# A minibinder's interface with an ABC transporter substrate-binding protein

The starting design is a 64-residue minibinder that rests against its target, an ABC transporter substrate-binding protein, mainly through its second helix and first strand.

Target sequence: MNDLTRRTAVAGLAAAAVASPALAAGPPRRIVSMNACLDTVLVRVADRNQIAALSHYARDPHGSTIVDIARTLPFTYETAEEVVALNPDLVISSAHSSLATRNALKRLGVRQERFSVPDTLADSYAQIREVAALVGHPRRAETLIARIDAAIAAARPRPGQRRLTAAIFEPHGLTAGSGTLVSEMMERCGFENVASRYGLKKWGNIALEHLVSDPPQVLLAGEASPGSATWAERIVAHPALRRVSDRMHRANFPTRLLYCGGPVLIHTVAALAKARQDALRKFA

Starting design: MKYDPKKYKLVMTVPHKGKQYKLYALKSNPAKSFRESYKFVKKEGFSAEAIPLLEQLIESAESQ

Predicted starting complex, target first:
């Protein structure tokens, strides 16, 4: 009887795992955006034929700056079932997307990239660059950033012009203070954000006592929409606000300009510049 | 429905389908309230106004 001599197997990784061809493939071909702010970046940096869907918010004129473009592209209501059926190779979404949605996409091997709210211009530019790189068009980030830089430069006050004091005023006194992107844009456009004087950081509610004792020169308030309180209705409902309203210039500042970075900032700074110009004419 | 003002703060109102909805947050844990509101407004299909604002509010409360 001959015993077989056993060799100790060499523990080499001789089998390279077959690299997934998808990891070596070119840029994504079927991108889904599940976020209103990311929709605006995606349409500027991706080819149209890379976009499988935008969020359904992109078509809503109250919340979107890209309605005309969005109407030419598919959209989704962002259910896991709809997104899976679109067969995406990349999903971009909010850092706050539901755990259930994230887990459903993960189980199906769908690549997901999640983004937080940008708090600064630098954060917004980093986000633009990241999205542009993900879609395979990194040079388009620099083109978009240059357009935003130009819009900010055009919105700056002339040398020697005084800064005006301003506050954002949402229903019940909700405002943006220091550490928010919109507050940075206010400062760059020649406003001092009085929310900082009231001790507010990020988003918070103005105590009406502060507004009465230290009113801003400019109040940035949204348009009346169905079901929303008008400025006149707010004055009637708040006697203390009524006492100081003649000392303030109310500027229309639609809510769609408040929350997004990216190409939305072009519209945001234009609206801030208009508010400053109108206030200077009123107070001159 | 009444909210106990010792425990809750009215944050804002949000229009939806011709009605005004009041958004309240627990003073002791506002981020929890904002996350619950976020799930609700997404599920109920509120306008785009509510979604990015609630993301801002969640991040603001969690950065304490």
């Amino acid at each position: 009887m001959n015993d077989l001599t056993r060799r100790t197997a060499v523990a080499g990784l001789a089998a390279a795992a077959v690299a997934s061809p998808a990891l070596a493939a070119g840029p994504p071909r079927r991108i889904v955006s599940m976020n209103a702010c990311l929709d605006t970046v995606l349409v500027r940096v991706a080819d149209r034929n890379q976009i499988a869907a935008l969020s359904h918010y992109a078509r809503d004129p109250h919340g979107s700056t890209i309605v005309d473009i969005a109407r030419t592209l598919p959209f989704t209501y962002e259910t896991a079932e709809e997104v899976v059926a679109l067969n995406p190779d990349l999903v971009i979404s909010s850092a706050h997307s539901s755990l259930a949605t994230r887990n459903a996409l993960k189980r199906l091997g769908v690549r997901q990239e999640r983004f937080s709210v940008p708090d600064t211009l630098a954060d917004s530019y980093a986000q633009i660059r990241e999205v542009a790189a993900l879609v395979g068009h990194p040079r388009r980030a620099e083109t978009l950033i240059a357009r935003i830089d130009a819009a900010i430069a055009a919105a700056r006050p002339r040398p020697g012009q005084r800064r005006l004091t301003a506050a954002i005023f949402e229903p019940h006194g909700l405002t943006a203070g220091s550490g928010t992107l919109v507050s940075e844009m206010m400062e760059r456009c020649g406003f001092e954000n009085v929310a900082s004087r009231y001790g507010l950081k990020k988003w918070g509610n103005i105590a009406l006592e502060h507004l009465v004792s230290d009113p801003p020169q400019v109040l940035l308030a949204g348009e009346a929409s169905p079901g929303s309180a008008t400025w006149a209705e707010r004055i009637v409902a708040h006697p203390a606000l009524r006492r100081v309203s003649d000392r303030m210039h109310r500027a229309n500042f639609p809510t769609r300009l408040l929350y997004c970075g990216g190409p939305v900032l072009i519209h945001t700074v234009a609206a801030l510049a208009k508010a400053r110009q109108d206030a200077l004419r009123k107070f001159a | 429905m009444k909210y106990d003002p010792k425990k809750y703060k009215l944050v804002m109102t949000v229009p939806h389908k011709g009605k005004q909805y009041k958004l309240y947050a627990l003073k002791s844990n506002p981020a929890k309230s904002f996350r619950e509101s976020y799930k609700f407004v997404k599920k109920e299909g509120f306008s785009a106004e509510a979604i990015p604002l609630l993301e801002q509010l969640i991040e603001s409360a969690e950065s304490q």

All structures and changes in binding described here are computational predictions, not experimental observations.

The binder's helix 2 lies across target Y57, H96, V117, W203 and Y259, while strand 1 runs beside target H172 and N205. From helix 1, binder Y38 leans on target H96 and binder K42 pairs with target E78. Each variant is compared with the parent sequence, meaning the best design so far.

## Helix 2 and its neighbors

The first variant combines S47V and E59L. Binder S47, in the loop before helix 2, only grazes target Y57 and D60. Binder E59 lies against target H96, S116 and V117, hydrogen bonding to H96 and the V117 backbone.

Predicted binding is greatly reduced, and the binder cannot be placed reliably. Leucine cannot supply glutamate's hydrogen bonds, which is a plausible cost, although S47V may contribute.

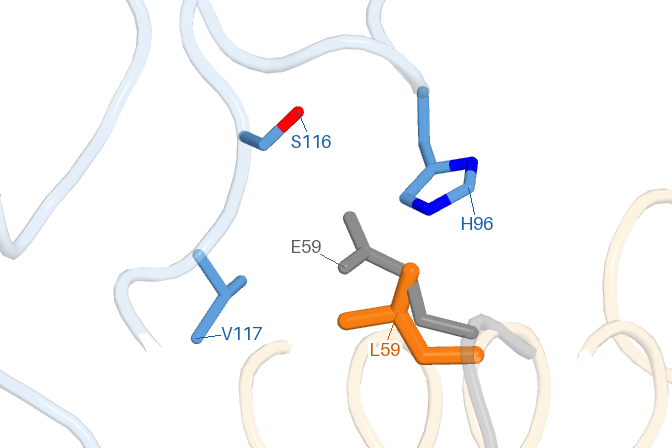
E59L is shown near target H96, S116 and V117, with the old side chain gray, the new one orange and target residues blue. Only one of the repeated predictions is pictured each time, with dashes for its possible hydrogen bonds; the text follows the consensus of the predictions, so the two can differ.

Next come V14I and E49N. Binder V14, on strand 1, has no persistent target contact, and E49, at the start of helix 2, brushes target H62, S225, T255 and Y259.

Here predicted binding is greatly improved, and both substitutions enter the parent sequence. Binder N49 hydrogen bonds to the backbone of target H62 and rests on target T255, while I14 still has no steady partner. Binder M12 and Q20 gain contacts with target P171 and S228, respectively, and binder L53 loses target L174. A short, neutral amide probably suits the nearby backbone better than a carboxylate, but an indirect effect of I14 remains possible.

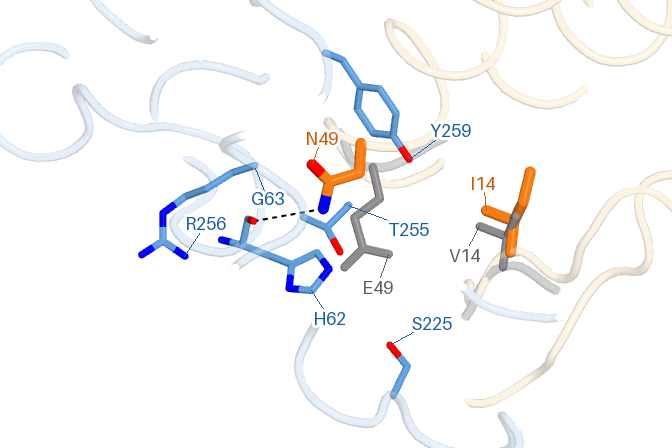
E49N and V14I are shown with target H62, S225, T255 and Y259.

T13K is then paired with N49H. Binder T13, on strand 1, lightly touches target P171 and S228, and N49 holds the backbone bond to target H62.

Predicted binding is reduced, so the parent sequence stands. Both new side chains only skim the target, and the bond to target H62 is gone. Histidine's ring may be unable to reproduce asparagine's geometry. Contacts gained elsewhere, including those with target G227, apparently do not compensate.

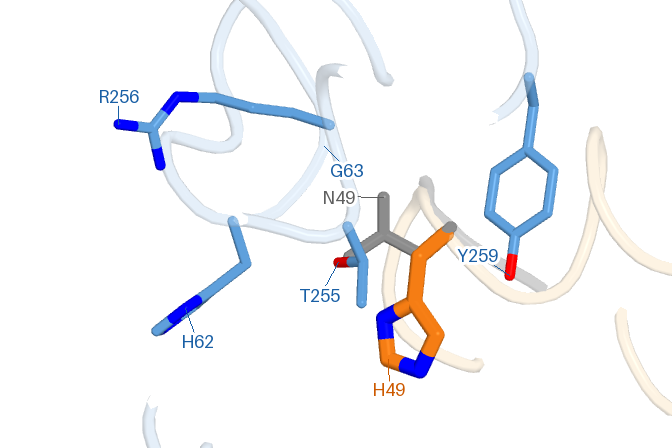
N49H is shown with target H62, G63, T255 and Y259.

Another variant carries E55H and E59W, both on helix 2. Binder E55 hydrogen bonds to target N35 and S94 and lies against target H96, while binder E59 bonds to target H96 and V117.

The pair greatly reduces predicted binding, and no dependable bound arrangement emerges. Aromatic rings may crowd this polar patch while removing the carboxylates that accept its hydrogen bonds.

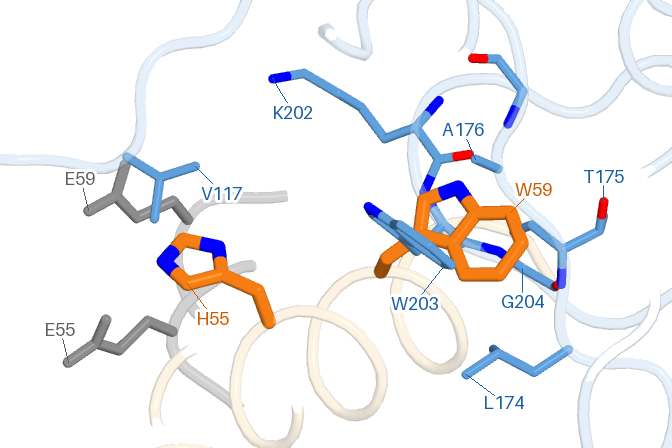
E59W and E55H are overlaid on the parent's pose, with target V117, L174, K202 and W203.

L10N and Q56M alter strand 1 and helix 2 together. Binder L10 rests on target H172 and makes a backbone hydrogen bond with it. Binder Q56 fits among target V117, W203 and Y259, bonding to W203 and the Y259 backbone.

This variant's predicted binding is sharply reduced. Binder M56 keeps the packing but loses the hydrogen bonds, and N10 leaves target H172, only grazing target N205. Filling the space at position 56 may be insufficient without a polar group, though the lost strand contact could matter as much.

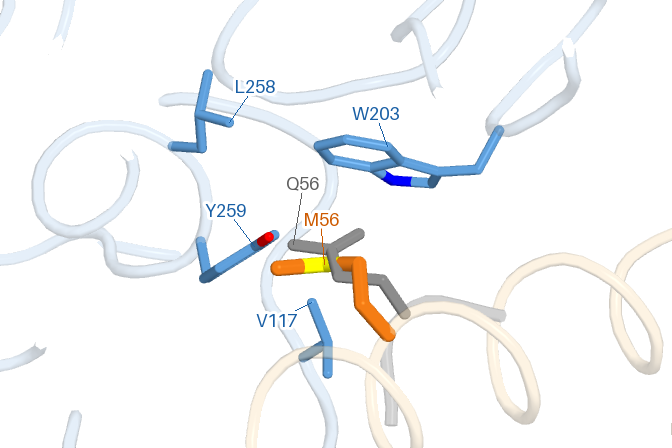
Q56M is shown among target V117, W203, L258 and Y259.

## Around target Y57, E78 and H96

K42L and I51L replace the binder lysine that forms a salt bridge with target E78 and the isoleucine that sits against target Y57.

Predicted binding is strongly reduced. Binder L51 still meets target Y57, but L42 has only a glancing contact with target S98. Loss of the charge pair is a likely cause, although the altered shape at position 51 may add to it.

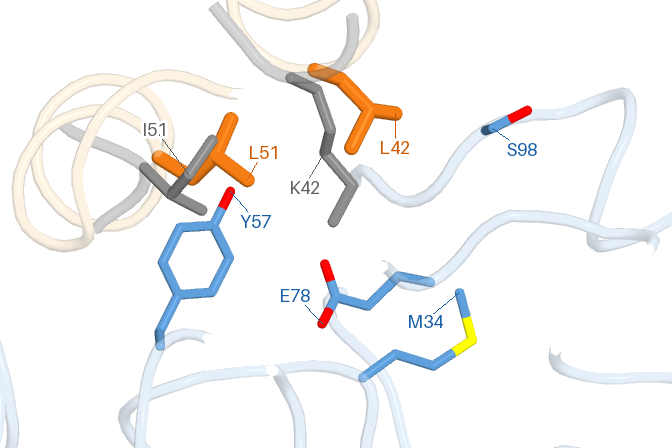
K42L and I51L are shown with target M34, Y57, E78 and S98.

K42N and I51V change the same partners of target E78 and Y57, again starting from the parent sequence.

The result is a large reduction in predicted binding, with no trustworthy pose to inspect. Neither asparagine nor leucine has lysine's reach or charge, so both variants are consistent with a need for the salt bridge. Neither isolates it, since both also replace I51.

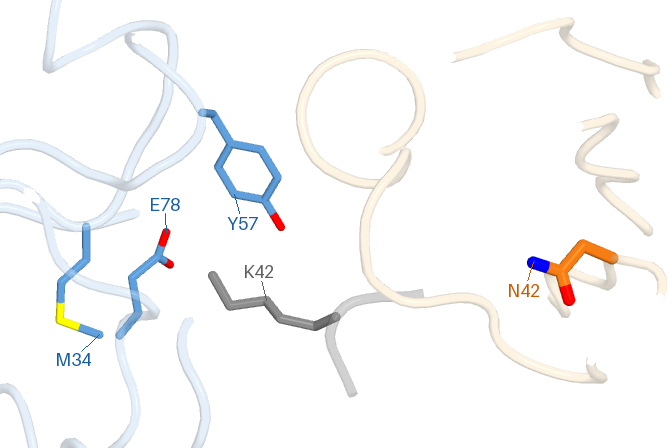
K42N is overlaid on the parent's pose beside target M34, Y57 and E78.

The next substitutions are K9T and I58T. Binder K9 lies against target N205, and binder I58, on helix 2, against target H96.

Together they greatly reduce predicted binding. Binder T9 has no lasting contact, while T58 still touches target H96. Binder E59 also ends up near the like charge of target D119. Poorer coverage by the smaller side chains and repulsion between the acids may both contribute.

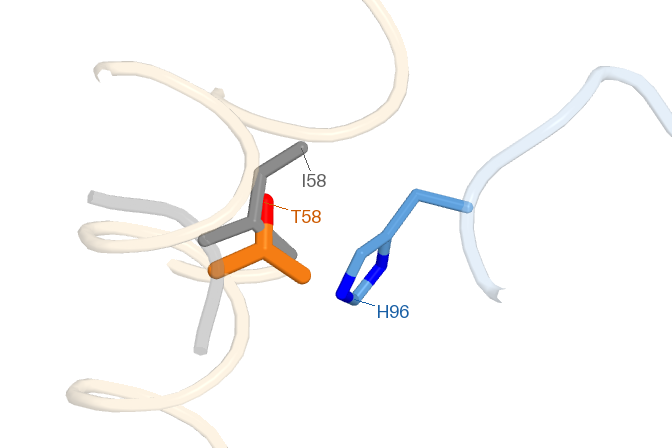
I58T is shown beside target H96.

A48N is combined with I58N. Binder A48, in the loop, nestles against target Y57 and G63 and makes a backbone hydrogen bond with target D60. Binder I58 covers part of target H96.

Predicted binding is much reduced, and the binder's placement becomes uncertain. Asparagine may be too large for the alanine site or too polar to replace isoleucine. The latter reading also fits I58T.

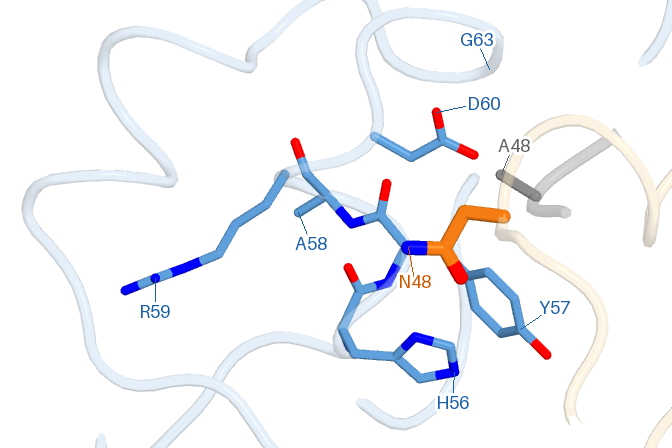
A48N is overlaid on the parent's pose near target Y57, D60 and G63.

E55D and E59S shorten the binder's glutamates on helix 2 that bond to target N35 and S94, and to target H96 and V117, respectively.

Predicted binding is essentially unchanged, and the parent sequence is retained. Binder D55 hydrogen bonds to target N35, S94 and now H96, while S59 keeps only packing against target V117. Binder S63 gains a bond to target K202. These new bonds may offset those lost at position 59. Glutamate there is thus replaceable, at least by a small polar residue alongside D55.

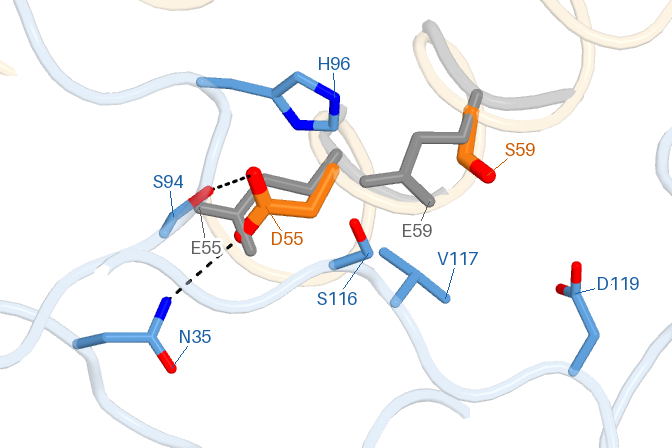
E55D and E59S are shown with target N35, S94, H96 and V117.

## Around target W203 and Y259

P15L and L53F affect binder P15, which touches target S225 from strand 1, and binder L53, which rests on target Y259 from helix 2.

For this pair, predicted binding is greatly reduced. Binder L15 makes no stable contact, and F53 trades target Y259 for target E170, W203, T255 and L258. Binder M12 also loses target P171. The larger ring may shift the interface, or removing proline may alter the strand. A wider set of contacts need not mean a better fit.

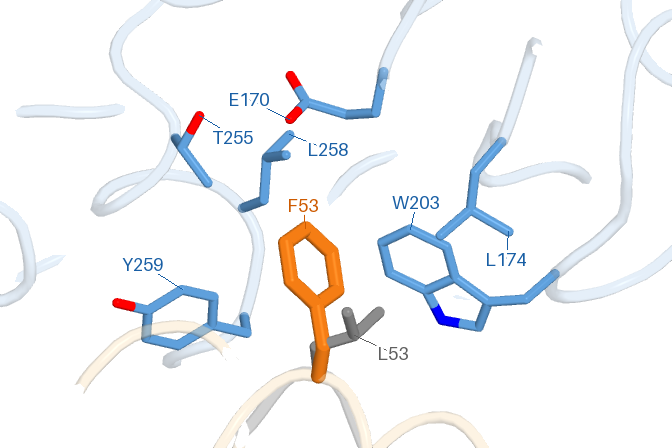
L53F is shown with target E170, W203, T255, L258 and Y259.

N49Y and S60V lie toward opposite ends of helix 2. Binder N49 bonds to the backbone of target H62, and binder S60 touches target K202.

A large reduction in predicted binding follows. Binder Y49 lies against target T255 and Y259 without the backbone bond, while V60 still meets target K202. As with histidine, a ring seems a poor replacement for the amide at position 49, though valine's low helix propensity could also hurt.

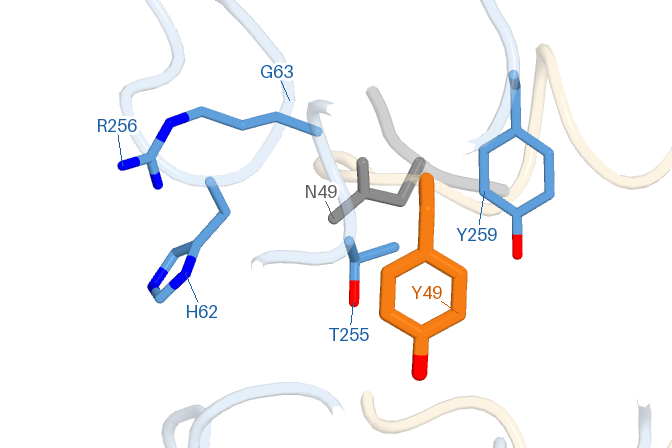
N49Y is shown with target H62, T255 and Y259.

## Strand 1 and the loop before helix 2

M12T is paired with F46V. Binder M12 rests against target P171 and L174, whereas F46, in the loop, only brushes target Y57.

Predicted binding is improved, and both substitutions join the parent sequence. Binder T12 hydrogen bonds to the backbone of target P171 while still touching target L174, and V46 remains peripheral. Among other shifts, binder Q20 moves from target S228 to W231, and binder K42 gains a bond to the target M34 backbone. Threonine's hydroxyl and methyl groups plausibly suit this partly polar site, but F46V may share the credit.

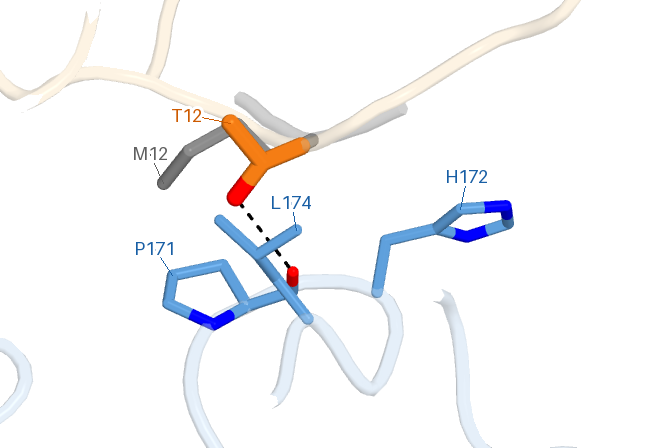
M12T is shown with target P171, H172 and L174.

On this parent sequence come V11L and V46Y. Binder V11 makes a backbone hydrogen bond with target N205, and binder V46 scarcely reaches target Y57.

With these substitutions predicted binding is reduced, so neither is kept. Binder L11 retains the backbone bond and adds contact with target L174, while Y46 still only grazes target Y57. The contacts do not explain the decline.

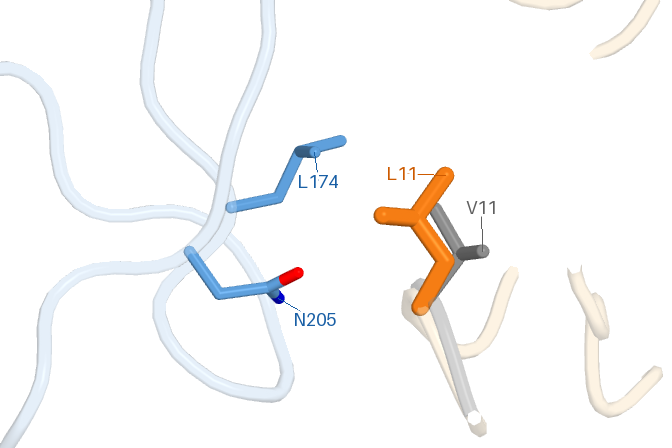
V11L is shown with target L174 and N205.

## The whole interface

The best design overall carries M12T, V14I, F46V and E49N. Its predicted binding is greatly improved over the start, and its interface is modelled with confidence.

Final design: MKYDPKKYKLVTTIPHKGKQYKLYALKSNPAKSFRESYKFVKKEGVSANAIPLLEQLIESAESQ

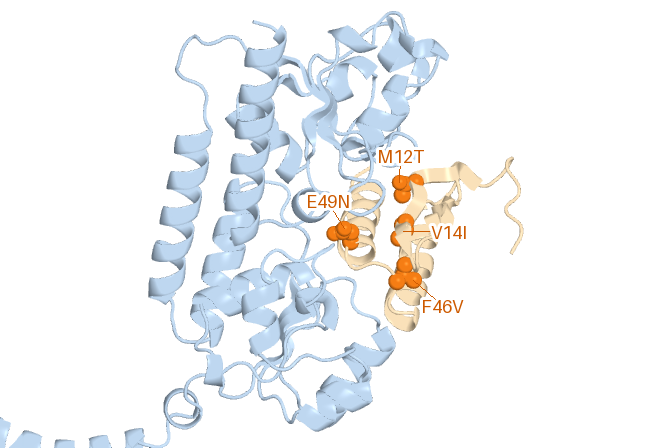
The final complex is shown with the target pale blue, the binder pale orange and side chains that differ from the start as orange spheres.

Because substitutions come in pairs, preferences at single positions are inferences. On helix 2, the predictions favor a short amide at 49 for the target H62 backbone, an acid at 55 for target N35 and S94, and glutamine at 56 for target W203 and Y259. Position 59 suits glutamate, or serine when 55 is aspartate. Nonpolar packing surrounds these bonds: binder I51 meets target Y57, binder P52 and L53 meet target Y259, binder L57 meets target W203, and binder I58 meets target H96.

Beyond that helix, the predictions favor lysine at 42 opposite target E78 and a small residue at 48. They also favor a strand in which binder L10 and V11 make backbone bonds with target H172 and N205, and binder T12 bonds to target P171. They argue against aromatic rings at 49, 53, 55 or 59, smaller polar residues at 58, and nonpolar replacements that remove the salt bridge at 42 or the hydrogen bonds at 56 and 59.